Designing an antibody Fv against a DUF5071 protein

A phenylalanine, the first of two neighbours in a helix, marks our site on the DUF5071 domain-containing protein of Lysinibacillus telephonicus. Every structure and binding effect here is computed, and none is an experimental finding.

Target sequence: MKYILRKQFEEKHMIEAEKILNHLTLTSDNAEPHLLQLFQLLKDGKISLTNQIAEVMLRFPTEITPFLFDVFGNLEESVDLKAACLQLLVPNVPFFVKIALEDELQRIANNPTEEEKGINLDKKAHEVLNGFI

Starting Fv: VH: DVQLQESGPSLVKPSQTLSLTCSVTGDSMRGGIWSWIRKFPGNRLEYMGYVRSNGSTFYNPSLKSRISITRDTSKNQYYLDLNSVTTEDTATYYCANLFKIYWGQGTLVTVSA VL: DIVLTQSPATLSVTPGNSVSLSCRASQSVNRNLHWYQQKSHESPRLLIKYAEIRASGIPSRFRGRGRGTRFRLSINSVETEDFGMYFCQQLRSALTTFGGGTKLEIK

The two are predicted to dock like this:
């Protein structure tokens, strides 16, 4: 019973995400509303940030900046989402986006929450900050 | 929408300080990164540096000893000071926001005795 | 410093023909490269952002491609209004840099 309901839940959100990704891959027109839908799916934990999703998001580095702010600035945000953003998005965005995130990355690096420290997010943040140039 | 406008003298003598103002309208400077760029005769573009709304700066190493970029967020303005100019500093000077991709109209500054 | 090398320096074309402009980076900039057009006495006009995305209001005859160190700007069926200077800019590093430009002129 739980397995069947969880599978239907995952399939629904994967279908929604695939529609969004197809639009963003085919055109840059009206990207922002579709990006906002994608951000909500990620923040709600309905889909995971994969390499495929990150590659599409990196076509729009300026437009994803508010999402990155929300993720790193929210102490209650999933540390798995924070880690995926640090690994897949932040190293590949332009310098001006990196510098906009610098204060929150410094907070994670130097003053992590217990959950963040538990997955070595402070060490990941240090690595990302050291790669700025 | 957003406009950036350079103002200041069009003629500066060698060894003096070139001082320019960028006035920003239609957007707040708070939370932004604000740049100066110049174009020399012969169409070479040079990034000079930026100031952030919190006052922190970055300067092109080639200009580091001579350049100062400052801001006044209450006036929605930021400034360029370039010390000890020579004729080789003759250029069109632009203010710009390169995150949102806005450029001022540019102001030609000639350095001549 | 990340050096951008644009080629050719000058490109002469008859209106209606197509052209391709090159920008090569001394090290990878990923997709962090813009293309600008600048006409005499005007500010740079953003054409292509982040290698491949046309800026708002830019005609579809302008197309950017590339990733890493090699980038191209294509202009299909050049119009008389397209003549002027073209610059690439990398935004990977704090010291953002520009290419030396390509002058597009009427043949």
């Amino acid at each position: 019973m739980k397995y069947i309901l969880r599978k239907q839940f995952e399939e629904k959100h994967m279908i929604e995400a695939e529609k969004i990704l197809n639009h963003l891959t085919l055109t840059s027109d009206n990207a922002e509303p579709h990006l906002l839908q994608l951000f909500q799916l990620l923040k709600d934990g309905k889909i995971s940030l994969t390499n495929q999703i990150a590659e599409v998001m990196l076509r729009f580095p300026t437009e994803i900046t508010p999402f990155l702010f929300d993720v790193f600035g929210n102490l209650e945000e999933s540390v798995d989402l924070k880690a995926a953003c640090l690994q897949l998005l932040v190293p590949n965005v332009p310098f001006f986006v990196k510098i906009a995130l610098e204060d929150e990355l410094q907070r994670i690096a130097n003053n992590p929450t217990e959950e963040e420290k538990g997955i070595n997010l402070d060490k990941k943040a240090h690595e990302v900050l050291n790669g700025f140039i | 929408d957003v406009q950036l406008q350079e103002s200041g003298p069009s003629l500066v003598k060698p060894s003096q300080t070139l001082s320019l103002t960028c006035s920003v309208t239609g957007d707040s400077m708070r939370g932004g990164i604000w740049s100066w760029i110049r174009k020399f005769p012969g169409n070479r573009l040079e990034y000079m540096g930026y100031v952030r709304s919190n006052g922190s700066t970055f300067y092109n190493p080639s200009l580091k000893s001579r350049i100062s970029i400052t801001r006044d967020t209450s006036k929605n303005q930021y400034y360029l000071d370039l010390n000890s100019v020579t004729t080789e500093d003759t250029a069109t000077y632009y203010c710009a926001n390169l995150f949102k991709i806005y450029w001022g109209q540019g102001t030609l500054v000639t350095v001549s005795a | 410093d990340i050096v951008l090398t644009q080629s050719p320096a000058t490109l002469s074309v008859t209106p209606g023909n197509s052209v391709s402009l090159s920008c090569r980076a001394s090290q990878s900039v990923n997709r962090n490269l813009h293309w600008y057009q600048q006409k005499s006495h005007e500010s740079p006009r953003l054409l292509i952002k982040y290698a491949e995305i046309r800026a708002s209001g830019i005609p579809s005859r302008f197309r950017g491609r590339g990733r890493g160190t090699r980038f191209r700007l294509s202009i299909n069926s050049v119009e008389t209004e397209d003549f002027g200077m073209y610059f690439c800019q990398q935004l990977r590093s704090a010291l953002t840099t520009f290419g030396g430009g390509t002058k597009l002129e009427i043949k």

Binder residues carry H: or L: for the heavy or light chain, target residues have no prefix, and numbering is sequential along each chain. At the start, H:Tyr50 rests against that phenylalanine, Phe95, and its neighbour Phe96, while L:Arg31 and L:Arg67 form salt bridges with Glu55. We compare each mutant with the reference, the best design so far.

1. What do H:Arg52 to Tyr and L:Ala94 to Val do to binding strength? Prediction: it falls sharply. H:Tyr52 lies against Ile99 and Ala100 but lacks arginine's salt bridge to Glu102 and hydrogen bond to the Ile99 backbone. L:Val94 leaves Phe95 for a backbone hydrogen bond with Ile133. The lost polar links may matter, though either mutation could be responsible.

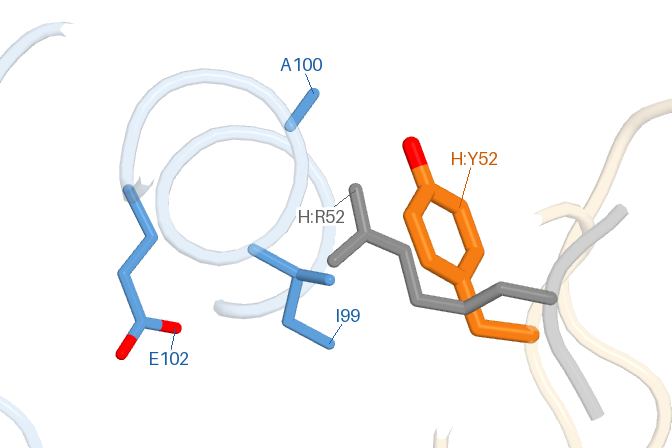
H:Arg52 to Tyr, with the old side chain gray, the new one orange, and target Ile99, Ala100 and Glu102 blue. Each close-up shows one of several predicted models, with close polar atoms joined by dashes; only those that persist from model to model count as bonds in the text.

2. Would L:Asn30 to Leu with L:Leu91 to His tighten or loosen the grip? Prediction: loosen it. L:Leu30 settles against Asn92, which asparagine only grazes. L:His91 keeps leucine's backbone hydrogen bond with Phe95 and its contact with Phe96. The contacts offer no clear cause, although polar histidine may suit this aromatic patch less well.

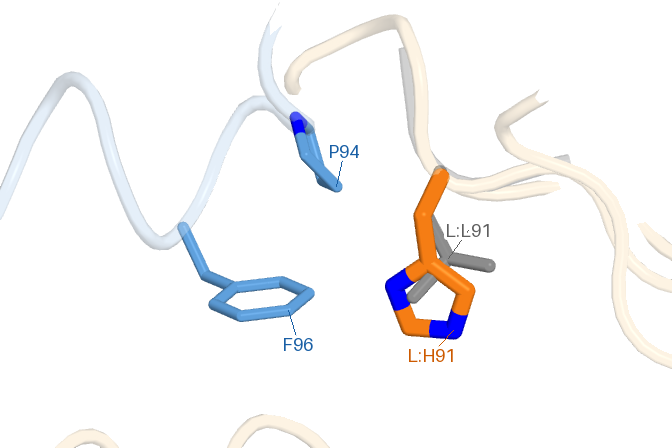
L:Leu91 to His, with target Pro94 and Phe96.

3. Would the L:Ile53 to Leu mutant outcompete the reference? Prediction: no, it would plausibly lose by a wide margin. Isoleucine sits against Ser28, whereas leucine only brushes Ser28, Arg59 and Phe60, and H:Phe99 loses touch with Thr62. Since these side chains are isomers, shape is the likely issue.

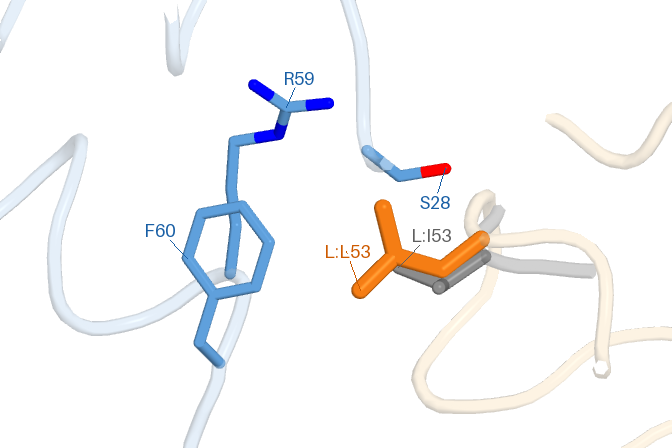
L:Ile53 to Leu, with target Ser28, Arg59 and Phe60.

4. How do H:Gly32 to Leu and L:Ile53 to Asp affect binding strength? Prediction: it increases. L:Asp53 exchanges the Ser28 contact for a salt bridge with Arg59, while L:Arg31 loses its bridge to Glu55. Neither residue at H:32 touches the target steadily, so the new charge pair is a plausible explanation, though it is not tested alone. Both mutations enter the reference.

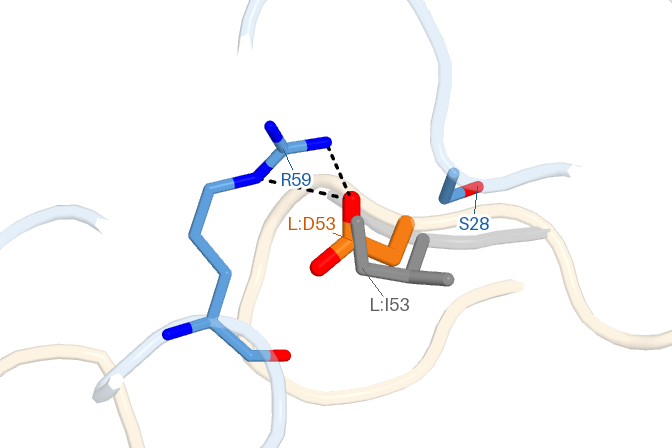
L:Ile53 to Asp, with target Ser28 and Arg59.

5. Would H:Tyr50 to Trp with L:Asp53 to Tyr tighten or loosen the hold? Prediction: loosen it greatly. No reliable bound arrangement emerges, so we cannot read new contacts. Tyrosine cannot replace aspartate's charge opposite Arg59, and tryptophan may crowd the spot where H:Tyr50 meets Phe95 and Phe96.

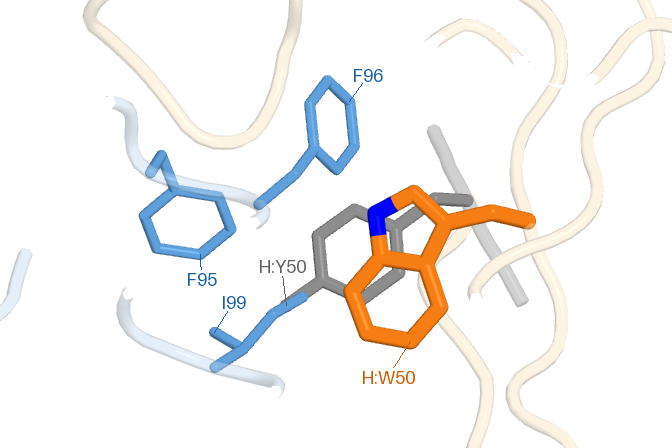
H:Tyr50 to Trp, with target Phe95, Phe96 and Ile99.

6. Would a mutant with L:Arg31 to Tyr and L:Arg92 to Lys beat the reference? Prediction: no, it would probably lose. L:Tyr31 lies against Leu58 and Arg59, removing a positive charge from beside the latter. But L:Lys92 gives up arginine's contact with Ile133, H:Tyr50 and H:Leu98 leave Phe96, and H:Arg52 loses its hydrogen bond to Ile99. These losses may outweigh any relief from repulsion.

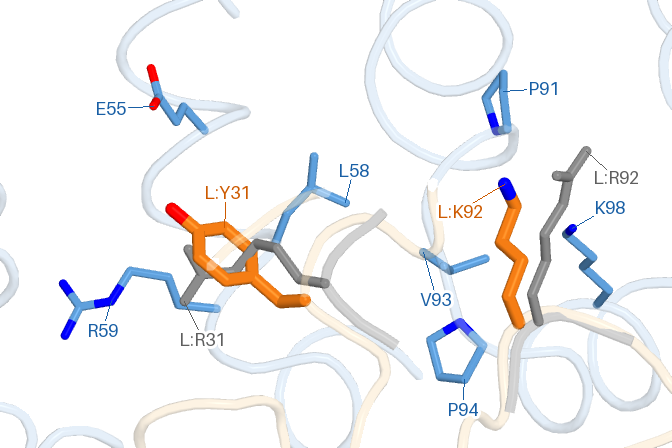
L:Arg31 to Tyr and L:Arg92 to Lys, with target residues including Leu58, Arg59, Pro94 and Lys98.

7. What is the impact of H:Ile33 to Arg and L:Tyr50 to Arg? Prediction: binding weakens greatly. In the reference, H:Ile33 touches Phe96 and Ile99, and L:Tyr50 covers Pro61 and Pro94. The mutant cannot be placed with confidence, perhaps because both nonpolar patches now face charged side chains.

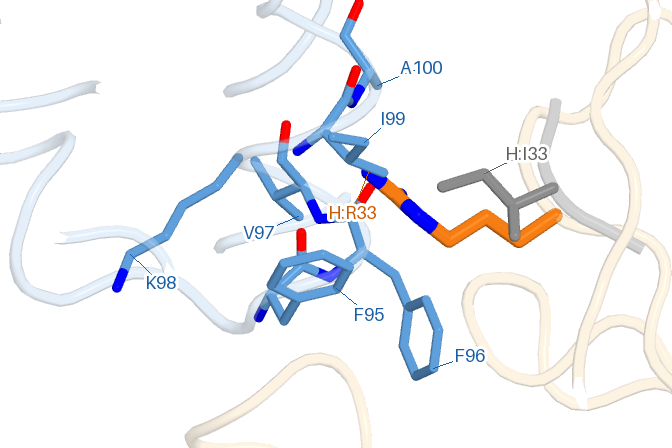
H:Ile33 to Arg, laid onto the reference pose, with target Phe95 through Ala100.

8. Does the grip tighten or loosen with L:Asp53 to Asn and L:Ser93 to Trp? Prediction: it loosens markedly. L:Asn53 replaces the Arg59 salt bridge with a hydrogen bond to that residue's backbone. L:Trp93 only skims Ile133, where serine sits closely, and L:Arg92 and L:Ala94 also lose their links to Ile133. Lost charge and added bulk may both contribute.

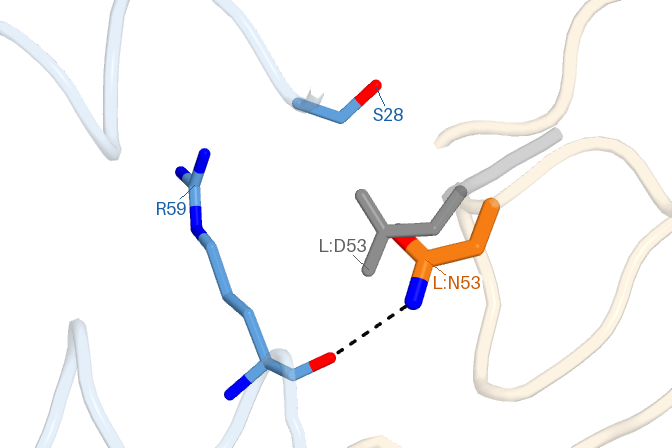
L:Asp53 to Asn, with target Ser28 and Arg59.

9. Could H:Tyr50 to Val with L:Asn32 to Ser outcompete the reference? Prediction: no, it would likely fall far behind. Its placement on the target is uncertain. The smaller side chains may fail to reach Phe95 and Phe96, which H:Tyr50 touches, or the Asn92 backbone, to which L:Asn32 hydrogen-bonds.

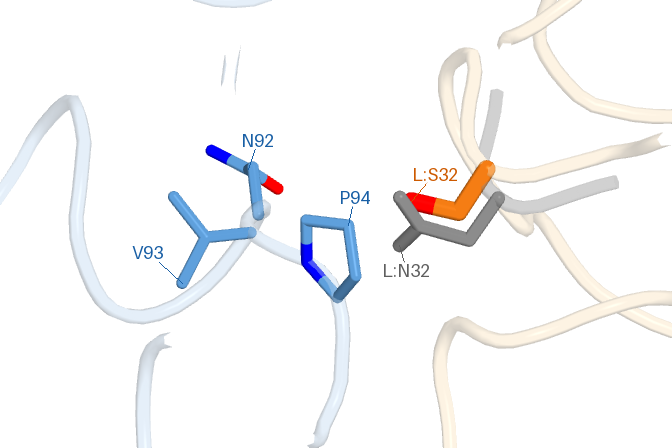
L:Asn32 to Ser, with target Asn92, Val93 and Pro94.

10. What happens to binding strength with L:Arg92 to Phe? Prediction: it increases. The ring keeps the Ile133 contact and adds Pro91 and Asn92, while the residue's backbone hydrogen-bonds to Lys98. Broader packing, and perhaps less positive charge near Lys98, apparently outweigh H:Tyr50 leaving Phe96 and H:Arg52 losing its polar links to Ile99 and Glu102. This mutant becomes the reference.

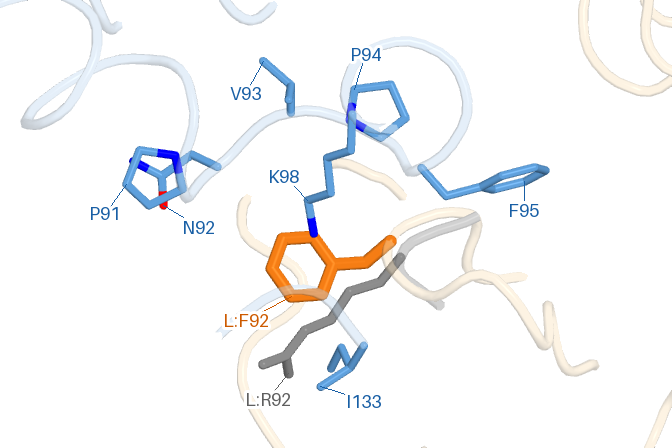
L:Arg92 to Phe, with target residues including Pro91, Asn92, Lys98 and Ile133.

11. Would L:Tyr50 to Val with L:Ala94 to Met tighten or loosen the grip? Prediction: loosen it. L:Val50 keeps Pro61 but trades Pro94 for Arg59, and L:Met94 swaps a backbone hydrogen bond with Ile133 for contact with Phe95. The binder shifts, restoring the polar links of H:Arg52 but pulling L:Phe92 off Asn92 and Ile133, which may be the greater cost.

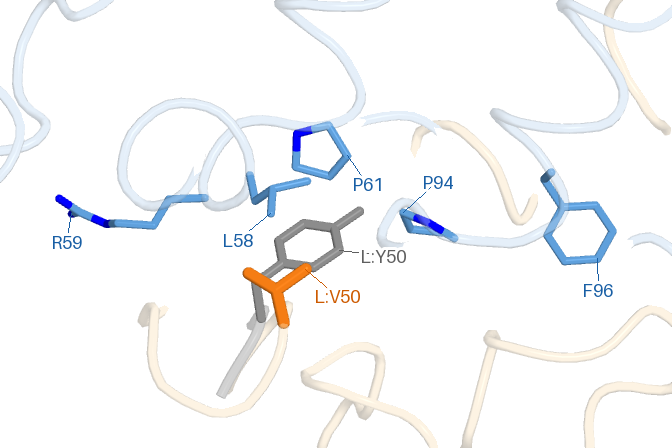
L:Tyr50 to Val, with target residues including Arg59, Pro61 and Pro94.

12. Would H:Tyr50 to Phe with L:Asp53 to Ser win out over the reference? Prediction: no, it would plausibly lose. H:Phe50 preserves the Phe95 contact, but L:Ser53 hardly reaches Arg59, and L:Phe92 and L:Ser93 come away from Ile133. The missing Arg59 salt bridge is again a suspect, even though H:Arg52 regains one with Glu102.

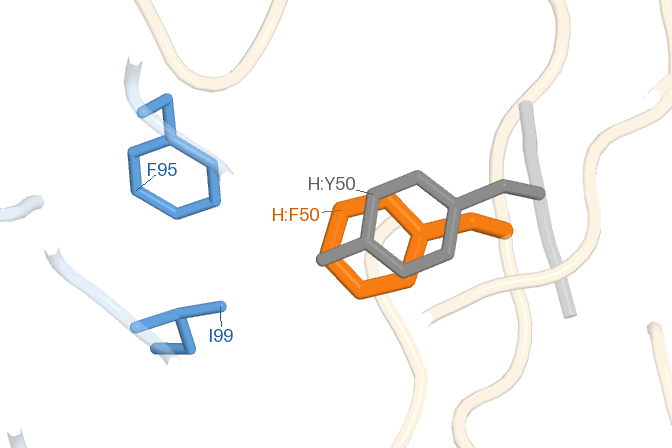
H:Tyr50 to Phe, with target Phe95 and Ile99.

13. How does H:Ser56 to Arg affect binding strength? Prediction: it is essentially unchanged. Serine has no lasting target contact, whereas arginine forms a salt bridge with Asp103. That bridge may only repay the cost of shedding water and ordering a flexible side chain. The reference keeps serine.

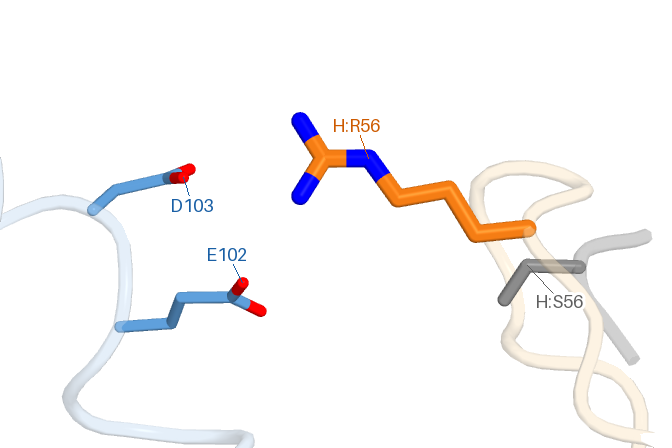
H:Ser56 to Arg, with target Glu102 and Asp103.

14. Is the hold tighter or looser with L:Asn32 to Thr and L:Asp53 to Gln? Prediction: much looser. Without a dependable model of this complex, we can only infer why. Neutral glutamine cannot form a salt bridge with Arg59, and branched threonine may miss asparagine's contacts with Pro94 and the Asn92 backbone.

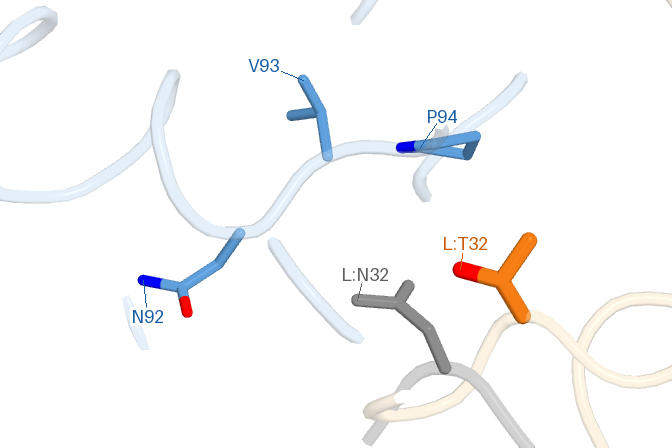
L:Asn32 to Thr, with target Asn92, Val93 and Pro94.

15. Would H:Phe99 to Glu with L:Asn30 to Ser outcompete the reference? Prediction: yes, plausibly it would. H:Glu99 still touches Phe96, and a hydrogen bond from its backbone replaces the ring's packing against Thr62. L:Ser30 stays against Asn92 and adds a hydrogen bond to it. H:Tyr50 also reaches Ile99, and H:Leu98 reaches Phe95. We cannot divide the credit, and both mutations are carried forward.

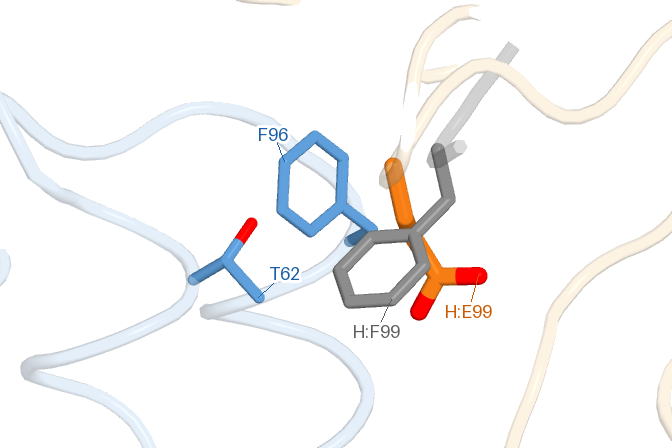
H:Phe99 to Glu, with target Thr62 and Phe96.

16. What does L:Tyr50 to Phe do to binding strength? Prediction: it decreases. The ring keeps Pro61 and adds Pro94, while H:Ile33 loses Ile99. Tyrosine hydrogen-bonds to Thr62 in the starting design but not in the reference, so the contacts do not clearly explain the hydroxyl's value.

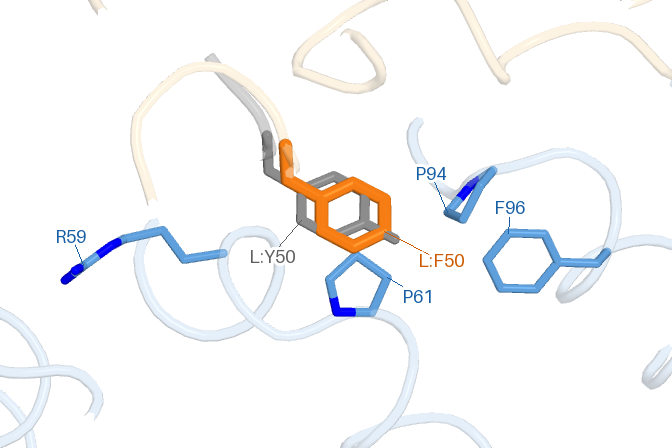
L:Tyr50 to Phe, with target Arg59, Pro61, Pro94 and Phe96.

The best design overall is mutant 15, predicted to bind far better than the start. It carries H:Gly32 to Leu, H:Phe99 to Glu, L:Asn30 to Ser, L:Ile53 to Asp and L:Arg92 to Phe.

Final Fv: VH: DVQLQESGPSLVKPSQTLSLTCSVTGDSMRGLIWSWIRKFPGNRLEYMGYVRSNGSTFYNPSLKSRISITRDTSKNQYYLDLNSVTTEDTATYYCANLEKIYWGQGTLVTVSA VL: DIVLTQSPATLSVTPGNSVSLSCRASQSVSRNLHWYQQKSHESPRLLIKYAEDRASGIPSRFRGRGRGTRFRLSINSVETEDFGMYFCQQLFSALTTFGGGTKLEIK

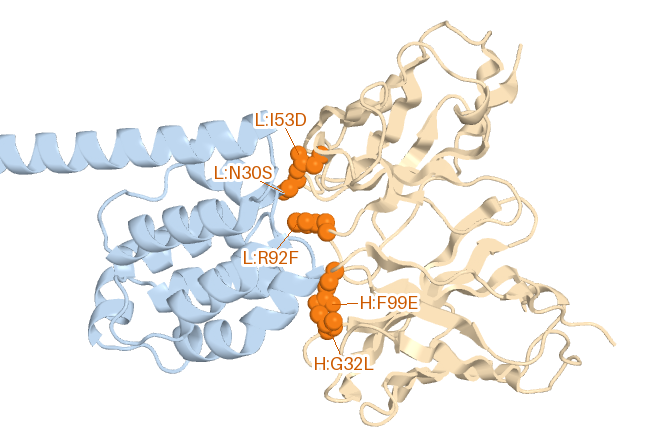
The final complex, with the target pale blue, the binder pale orange, and side chains that differ from the start as orange spheres.

So what does this target want? The predictions favor nonpolar cover for Phe95, Phe96 and Ile99, supplied by H:Ile33, H:Tyr50, H:Leu98, L:Leu91 and L:Ala94. Single mutations support phenylalanine over arginine at L:92, beside Ile133, and tyrosine over phenylalanine at L:50, against Pro61. Around this core, the favored design pairs L:Asp53 with Arg59, retains the salt bridge from L:Arg67 to Glu55, and offers Asn92 small hydrogen-bonding partners in L:Ser30 and L:Asn32. Position H:99 need not be aromatic. The evidence for these polar choices comes from paired mutations, and L:Arg67 is never varied.

The predictions discourage neutral replacements for L:Asp53, arginine against the nonpolar patches, large size changes at H:50, and extra bulk at L:93 or L:94, again with the caution that these mutations come in pairs. They also give no reason to collect salt bridges for their own sake, since the one to Asp103 brings no expected gain.